Student: The target is an Lrp/AsnC family transcriptional regulator from Gammaproteobacteria: MGDVSLVNPELTGNKLTLLVSVEMERDRKDLYDAFKRVISQAAEVRHCYQITGNYDFMMVVTVPDIQAYESFVDRVLHTEANIRKFQTSVSLRTVKSSTEIPLSQ

The starting nanobody, numbered sequentially like the target, is: QVQLVESGGGLVQPGGSLRLSCAASGFTVRKNSMYWVRQAPGKGPEWLSHMKANGGDKKYTDSVKGRFTISRDNAKNTLYLQMNSLKPDDTAVYYCVAWVLGDVWERYWGQGTQVTVSS

Predicted complex (target, then binder):
């Protein structure tokens, strides 16, 4: 939100934000670690969380357009050895976004 | 219904050749990224080759580059792996794999076909 937020959106231009839920094939630590290493190196992935529920990971992906997302999917998701399925949701509108950590009183 | 059926495996001597086929149904091979993967006993899967949708780039892992060729026949809806100069280290179950978009992106595997390279 602060100064960094204002500069970064201007530098990257207009973007699509995609929420990607990922289900893994095998519940093995070495395969999860390999996935995490790939995701850590992917510049398009702004956030990636290991989550509870029906999916194993949730990612926030930012790209310039849908063609760039298709390239990301092909390069990163389709080549990952342990992904069984994933679901993409396009962010239509940002309702709230905050990077500030609230201070006490 | 998405299905992938591999065939063409068998026993071959070192230096020999085999052509694997993967008949696809429930989607078109031209419009989907397709892969060949092998798994030797006691080892993890090795992703050998990739053909992108709509005639995109072909990729190969270093261990098979120059010896294996991925191709497809869109009229038969079939993916192929031509394997030349086979080595004992190529002994494995070979799988055809596809990413297909239905309600979500889902990865489908064939049942596999056994390739054994031994003298």
């Amino acid at each position: 939100m602060g100064d960094v937020s204002l500069v970064n959106p201007e530098l990257t231009g207009n973007k699509l934000t995609l929420l990607v839920s990922v289900e893994m094939e095998r519940d093995r630590k070495d395969l999860y670690d390999a996935f995490k290493r790939v995701i850590s190196q992917a510049a398009e992935v702004r956030h990636c969380y290991q989550i509870t529920g029906n999916y194993d990971f949730m990612m926030v992906v930012t790209v310039p357009d849908i063609q760039a997302y298709e390239s990301f999917v092909d390069r990163v998701l389709h080549t990952e050895a342990n992904i069984r399925k994933f679901q993409t949701s396009v962010s239509l509108r940002t309702v709230k976004s905050s990077t500030e950590i609230p201070l006490s009183q | 219904q998405v299905q992938l059926v591999e065939s063409g495996g068998g026993l071959v001597q070192p230096g020999g050749s085999l052509r694997l086929s993967c008949a696809a149904s429930g989607f078109t091979v031209r419009k989907n990224s397709m892969y060949w993967v092998r798994q030797a006993p006691g080892k993890g899967p090795e992703w050998l080759s990739h053909m992108k949708a709509n005639g995109g780039d072909k990729k190969y892992t270093d261990s098979v580059k120059g010896r294996f060729t991925i191709s497809r026949d869109n009229a038969k809806n079939t993916l192929y792996l031509q394997m030349n100069s086979l080595k004992p280290d190529d002994t494995a179950v070979y799988y055809c794999v596809a990413w297909v978009l239905g309600d979500v992106w889902e990865r489908y595997w064939g049942q596999g076909t056994q390739v054994t390279v031994s003298s």

Tutor: All structures here, and all verdicts on whether a swap helps or hurts binding, are computed rather than measured.

Student: What would you expect K52R with W105T to do to the nanobody's binding?

Tutor: Probably weaken it, so neither swap stays. The binder's Trp105, in CDR3, rests against the target's His78 and Phe86 and shares a backbone hydrogen bond with Phe86. Lys52, in CDR2, has no stable partner. The candidate cannot be placed reliably, so the cause is unclear.

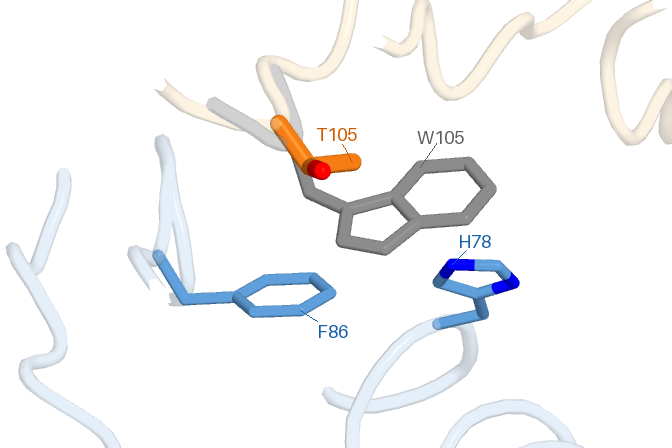
W105T is shown beside His78 and Phe86, with the old side chain gray, the new one orange and target residues blue. These views use one predicted model apiece and draw its polar contacts as dashes; the discussion ignores those that don't recur across predictions.

Student: Does G55S with W105T improve, impair or maintain binding?

Tutor: It likely maintains it, and the starting design stays. The binder's Thr105 keeps both interactions with target Phe86 but loses His78, which gains a hydrogen bond from Tyr35 in CDR1. Trp99 in CDR3 loses touch with target Lys85, and position 55 in CDR2 makes no lasting contact either way. The gain may offset the losses.

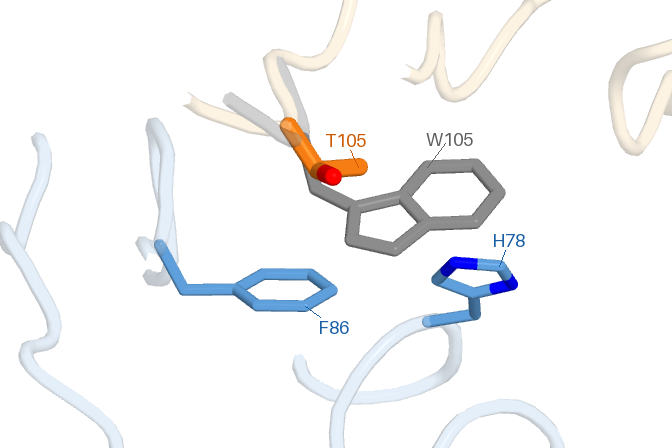
W105T appears with the target's His78 and Phe86.

Student: Do R30G and R107Q make this a weaker or a stronger binder?

Tutor: Stronger, by prediction, and this becomes the best design so far. In CDR3, Arg107 hydrogen-bonds to the target's backbone at Glu80, Ala81 and Ile83. Gln107 keeps the bonds to Glu80 and Ile83, lies against Ala81, and preserves the main-chain pairing with Arg84, so a neutral amide seems sufficient for this loop. Position 30 in CDR1 has no steady contact.

Elsewhere, the binder's Tyr35 bonds to target His78, its Trp47 meets Thr79, and its Lys52 forms a salt bridge with Asp74, while its Trp99 leaves Arg84 and Lys85. Neither swap can take sole credit.

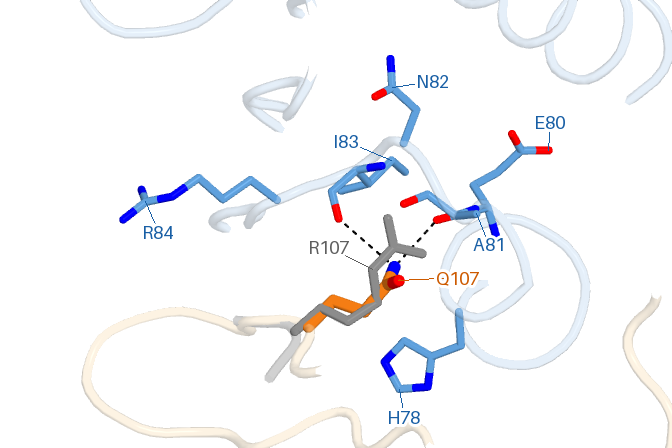
R107Q is drawn with target residues including Glu80, Ala81, Ile83 and Arg84.

Student: Is K31S with W105T something I'd regret ordering?

Tutor: Probably; predicted binding gets worse, so both are dropped. Position 31 in CDR1 has no regular partner before or after. The binder's Thr105 holds target Phe86 but gives up His78, this time with no gain elsewhere, which may explain the decline.

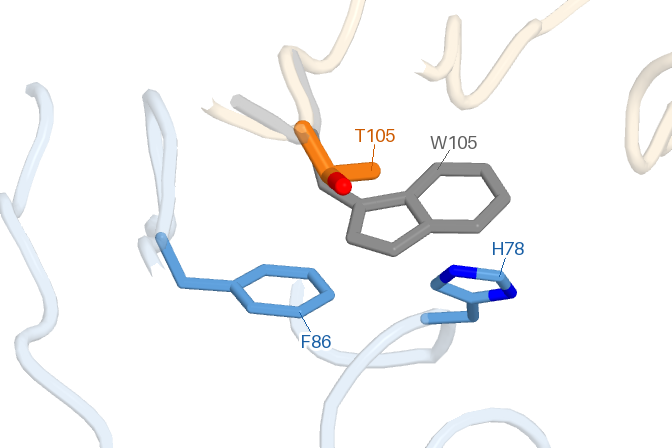
The target's His78 and Phe86 are shown around W105T.

Student: Is W105L with Q107F predicted to improve on the best design so far?

Tutor: No, it is a large step backward, with no dependable binding position. Phenylalanine's side chain cannot make the hydrogen bonds that binder Gln107 gives the target's loop, and leucine offers His78 and Phe86 less surface than tryptophan. Either loss could matter.

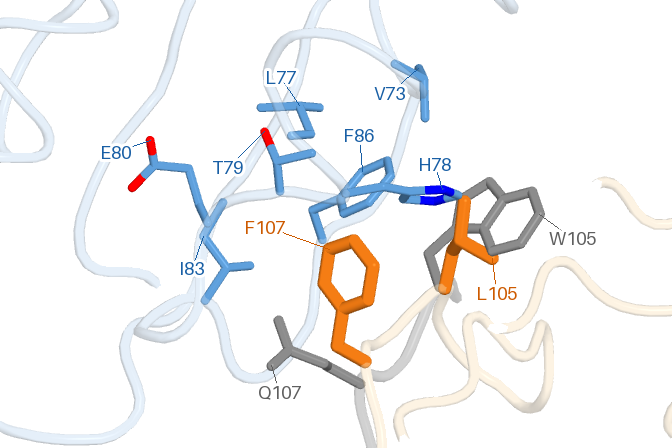
W105L and Q107F are laid onto the earlier design's pose, near target His78, Glu80, Ile83 and Phe86.

Student: What should K52R, V104A and W105T together do to binding strength?

Tutor: The prediction is that they strengthen it, and all three carry forward. The binder's Arg52 forms salt bridges with target Glu70 and Asp74, where lysine reaches only Asp74; arginine's broad charged tip plausibly suits this acidic helix. In CDR3, Ala104 keeps valine's contact with target Lys85 but not Gln87, which gains a backbone hydrogen bond with binder Asp103. Thr105 again retains target Phe86 and loses His78.

K52R with W105T fares worse on the starting design, so their effect apparently depends on V104A, the earlier swaps, or both.

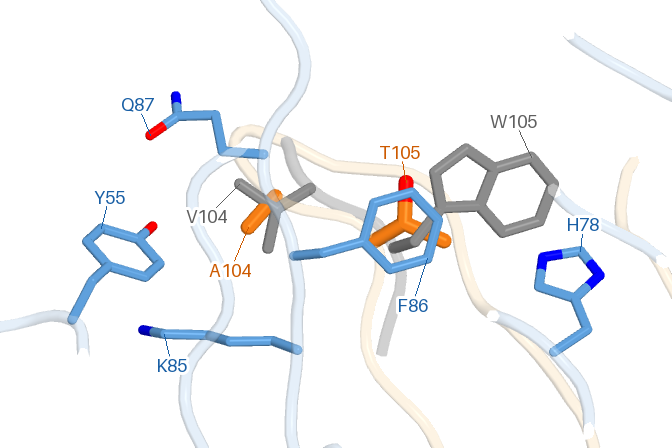
W105T and V104A appear with target Tyr55, His78, Lys85, Phe86 and Gln87.

Student: Estimate whether G55S with L101Y improves, impairs or maintains binding.

Tutor: It likely improves it, making this the best design so far. In CDR3, Leu101 has no stable contact, whereas Tyr101 just grazes target His78. The binder's Ser55, like the glycine before it, has no steady partner, and its Gln107 adds a hydrogen bond to the backbone of target Ala81. These small changes only partly explain the gain.

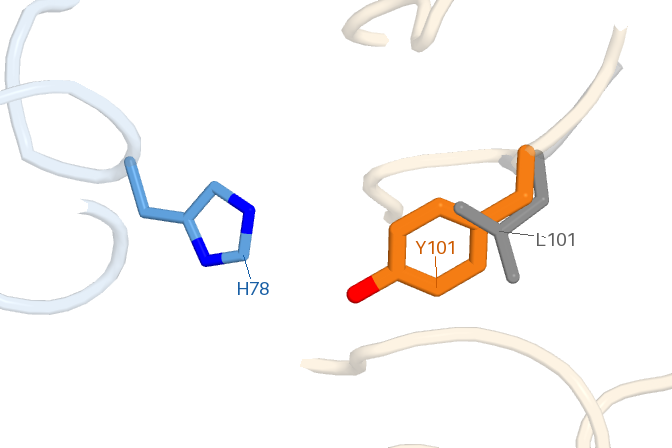
L101Y is shown with the target's His78.

Student: Does Y35I with T105R make a weaker binder?

Tutor: Yes, far weaker in the prediction, with no trustworthy pose. Isoleucine lacks the hydroxyl and ring with which binder Tyr35 holds target His78. Arginine also puts a long, charged chain where the compact Thr105 meets target Phe86, which may add to the trouble.

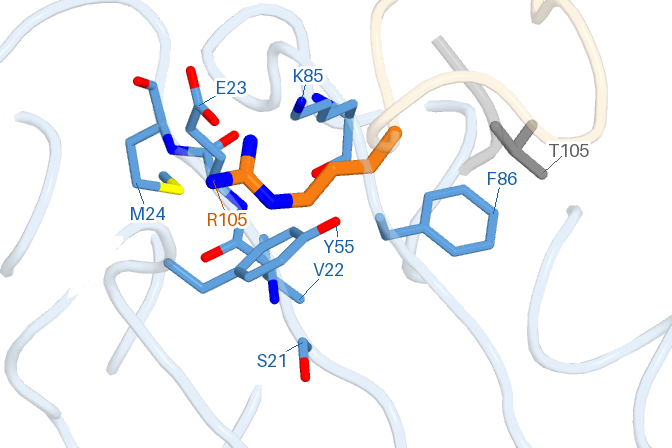
T105R is overlaid on the earlier design's pose, with target residues including Glu23, Tyr55, Lys85 and Phe86.

Student: Would I regret ordering Y101L, T105Y and Q107P together?

Tutor: Probably; computed binding gets much worse, and no clear pose emerges. Proline has neither a backbone NH nor an amide side chain, so it would presumably break binder Gln107's bonds to target Glu80, Ala81, Ile83 and Arg84. The other swaps add bulk near target Phe86 and remove the ring that brushes His78.

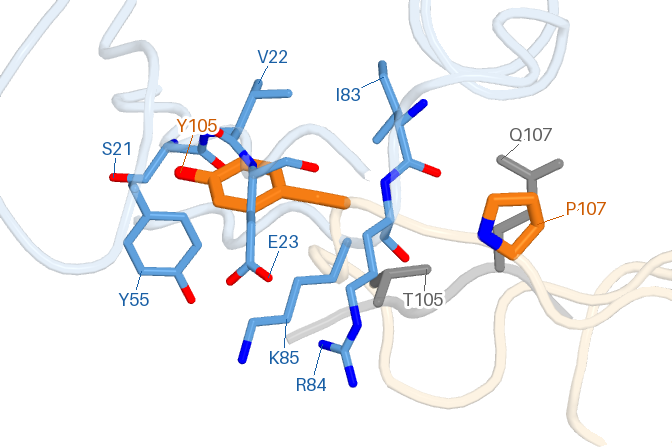
Q107P and T105Y are placed on the earlier design's pose, near target Tyr55, Ile83, Arg84 and Lys85.

Student: Is the candidate with W99Y, D103H and Q107H a predicted improvement?

Tutor: No, it is a long way behind, and its placement is uncertain. The binder's Trp99 bonds to the backbone of target His78 and nestles against His78, Ile83 and Phe86, a spot tyrosine may not fill. The histidines replace binder Asp103, which bonds to target Gln87, and Gln107, which grips the target's loop, so blame cannot be divided.

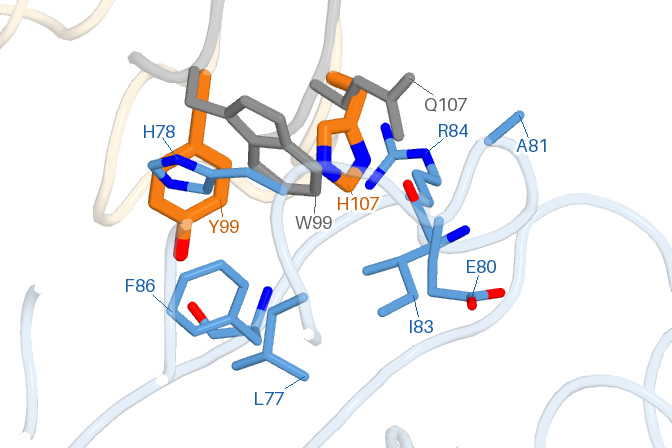
W99Y and Q107H are laid onto the earlier design's pose, with target residues including His78, Glu80, Ile83 and Phe86.

Student: What do you expect from R52G, W99F and Q107R?

Tutor: Probably much weaker binding, with no reliable pose. Glycine removes the binder's salt bridge to target Asp74, and phenylalanine lacks the ring NH that tryptophan can offer the His78 backbone. Arg107 binds the target's loop in the starting model, so the other two swaps are likelier suspects.

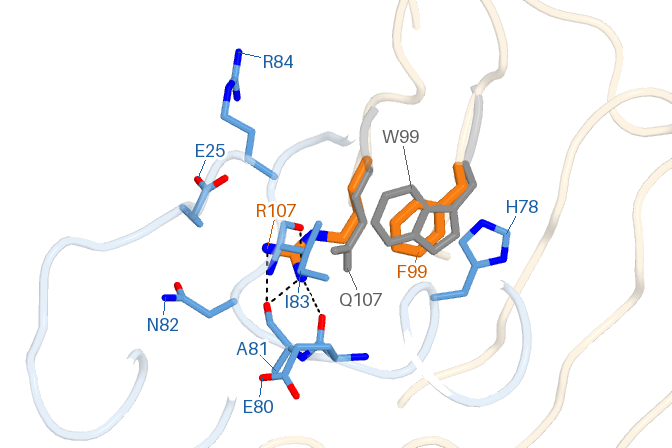
Q107R and W99F appear with target residues including His78, Glu80, Ile83 and Arg84.

Student: Does T105V with Q107V improve, impair or maintain binding?

Tutor: It likely impairs it severely, and the candidate has no convincing position on the target. Valine is close in shape to binder Thr105, beside target Phe86, but lacks its hydroxyl. At binder position 107, it cannot supply glutamine's side-chain bonds to the target's loop, which is plausibly the larger loss.

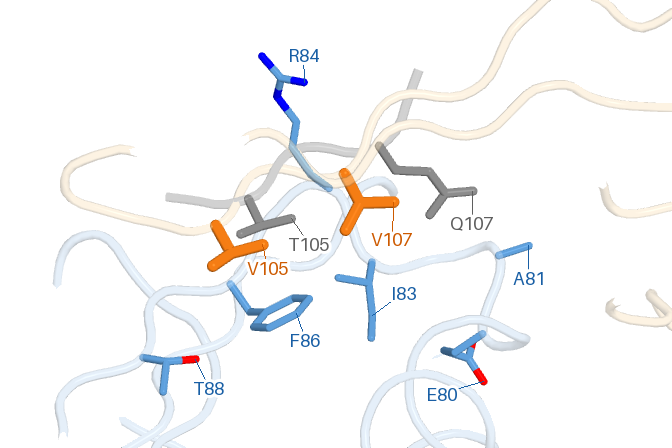
Q107V and T105V are drawn with target Glu80, Ala81, Ile83, Arg84, Phe86 and Thr88.

Student: Would R52K, Y101I and E106D leave the binder weaker?

Tutor: Yes, it is predicted to be far weaker, with no settled pose. The binder's Lys52 reaches target Asp74 in an earlier design, and its Tyr101 only skims His78. Shortening Glu106 in CDR3 might cost its contact with target Lys85, but the contacts do not explain so large a fall.

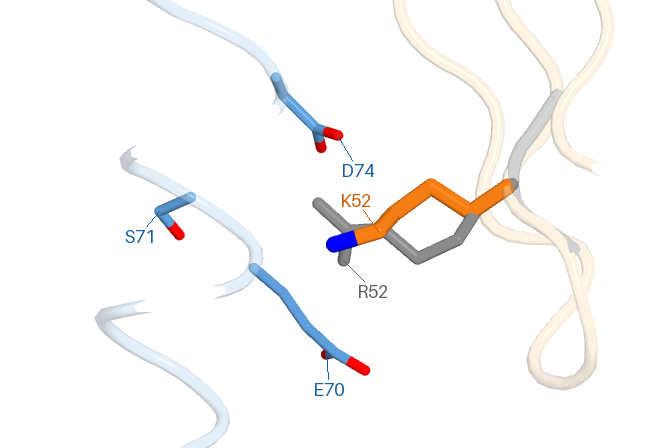
R52K is overlaid on the earlier design's pose, beside target Glu70, Ser71 and Asp74.

Student: Binding-wise, would I regret Y35L with Q107P?

Tutor: Probably; modelled binding is much worse, and the pose is unresolved. Leucine cannot reproduce binder Tyr35's hydrogen bond to target His78, and proline cannot donate those that Gln107 makes to the target's backbone. Two separate attachments are likely lost at once.

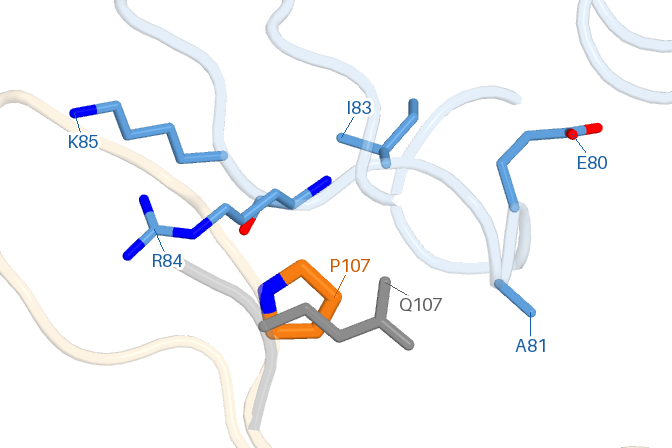
Q107P is placed on the earlier design's pose, with target Glu80, Ala81, Ile83, Arg84 and Lys85.

Student: Are R52E, Y101F and E106R predicted to beat the best design so far?

Tutor: No, they are a big step backward. The binder's Glu52 puts a negative charge beside target Asp74 in place of a salt bridge. Its Arg106 still leans on target Lys85, but brings positive charge close to that residue and Arg84. Repulsion at both sites is a reasonable inference. The binder's Phe101 also loses the light touch on target His78, its Ala104 loses a contact with Gln87 present in the best design so far, and its Gln107 releases the backbone of Ala81 and Ile83.

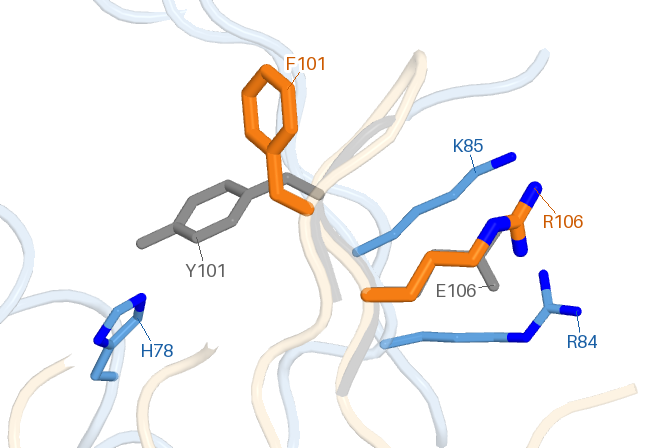
E106R and Y101F are shown with target His78, Arg84 and Lys85.

Student: What would S33D with Y101I do to binding, if anything?

Tutor: Probably weaken it greatly, leaving no credible pose. The binder's Ser33, in CDR1, and Tyr101 both make only glancing contact with target His78. Aspartate might be repelled by the target's nearby Asp74, though Y101I also appears in another poorly ranked candidate and could contribute.

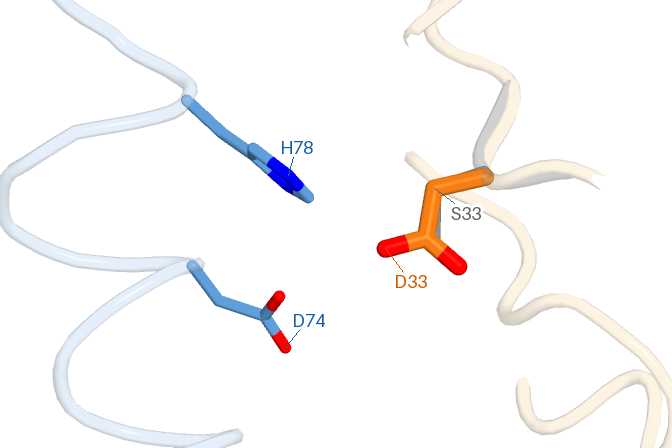
S33D is laid onto the earlier design's pose, near target Asp74 and His78.

Student: What is your estimate for Y35W with T105I: improved, impaired or maintained?

Tutor: Likely heavily impaired, with the binder shifting on the target. Its Trp35 still lies against target His78 but hydrogen-bonds to Asp74 instead. Its Ile105 meets target Tyr69 and Thr88, abandoning Phe86 and the backbone bond there. Binder Ala104 loses target Gln87, and Gln107 loses its bond to Ala81. The new contacts apparently fail to repay the lost strand pairing.

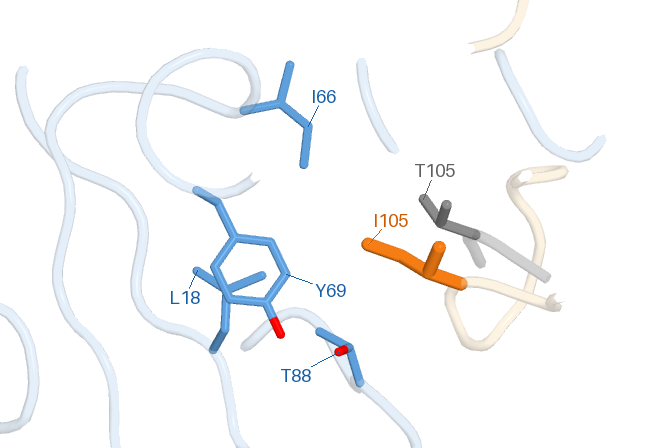
T105I is shown with the old binder laid onto the new pose, near target Leu18, Ile66, Tyr69 and Thr88.

Student: Do Y101H, T105R and E106K make a weaker binder?

Tutor: Yes, a much weaker one by prediction, without a reliable placement. The swaps at binder positions 105 and 106, which contact target Phe86 and Lys85, add positive charges along a strand already carrying Arg84 and Lys85. Repulsion is plausible, though replacing the binder's Tyr101 beside target His78 cannot be ruled out as a cause.

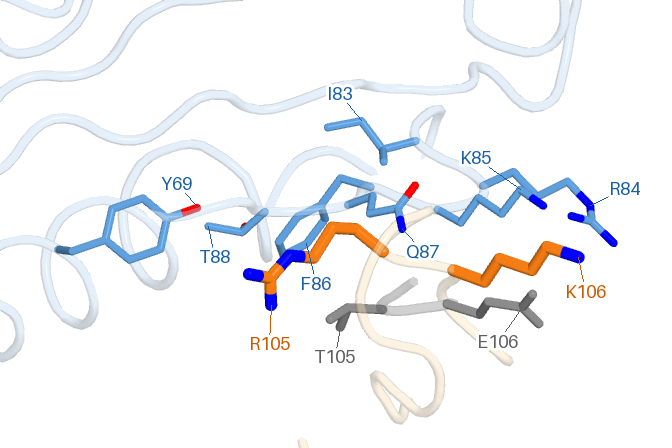
T105R and E106K are overlaid on the earlier design's pose, with target residues including Arg84, Lys85 and Phe86.

Student: Which design comes out best overall?

Tutor: The one carrying R30G, K52R, G55S, L101Y, V104A, W105T and R107Q. Its predicted binding is far better than the starting design's, with moderate confidence in the modelled interface: QVQLVESGGGLVQPGGSLRLSCAASGFTVGKNSMYWVRQAPGKGPEWLSHMRANSGDKKYTDSVKGRFTISRDNAKNTLYLQMNSLKPDDTAVYYCVAWVYGDATEQYWGQGTQVTVSS

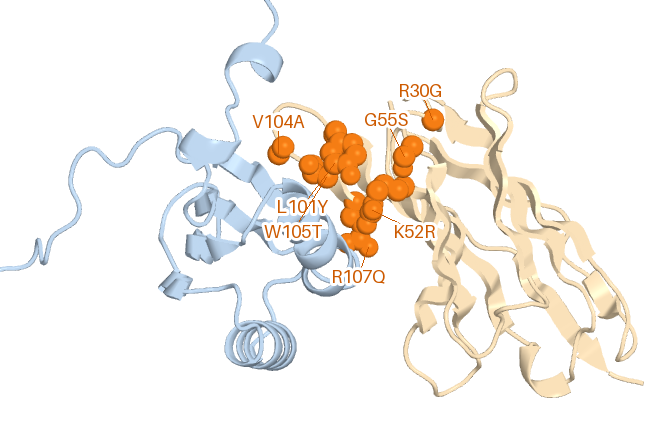
The whole final complex is shown with the target pale blue, the binder pale orange and side chains that differ from the start as orange spheres.

Student: What does this target want from a binder?

Tutor: The predictions favor a CDR3 that runs along the target's strand, with backbone hydrogen bonds joining binder positions 103, 105 and 107 to Gln87, Phe86 and Arg84 respectively. Position 107 also calls for a side-chain donor, glutamine in the best design, to reach the target's loop at Glu80, Ala81 and Ile83. Small residues fit at binder positions 104 and 105, although threonine's value depends on its company.

Around target His78, they favor aromatic residues: the binder's Tyr35 and Trp99 both pack and hydrogen-bond there, supported by framework Trp47. Opposite target Asp74, which binder His50 also touches, they favor a positive residue at position 52.

They disfavor candidates with acidic residues near target Asp74, positive ones at binder positions 105 and 106, proline or hydrophobic residues at 107, or replacements for Tyr35 and Trp99. Every candidate combines swaps, so each of these preferences remains an inference.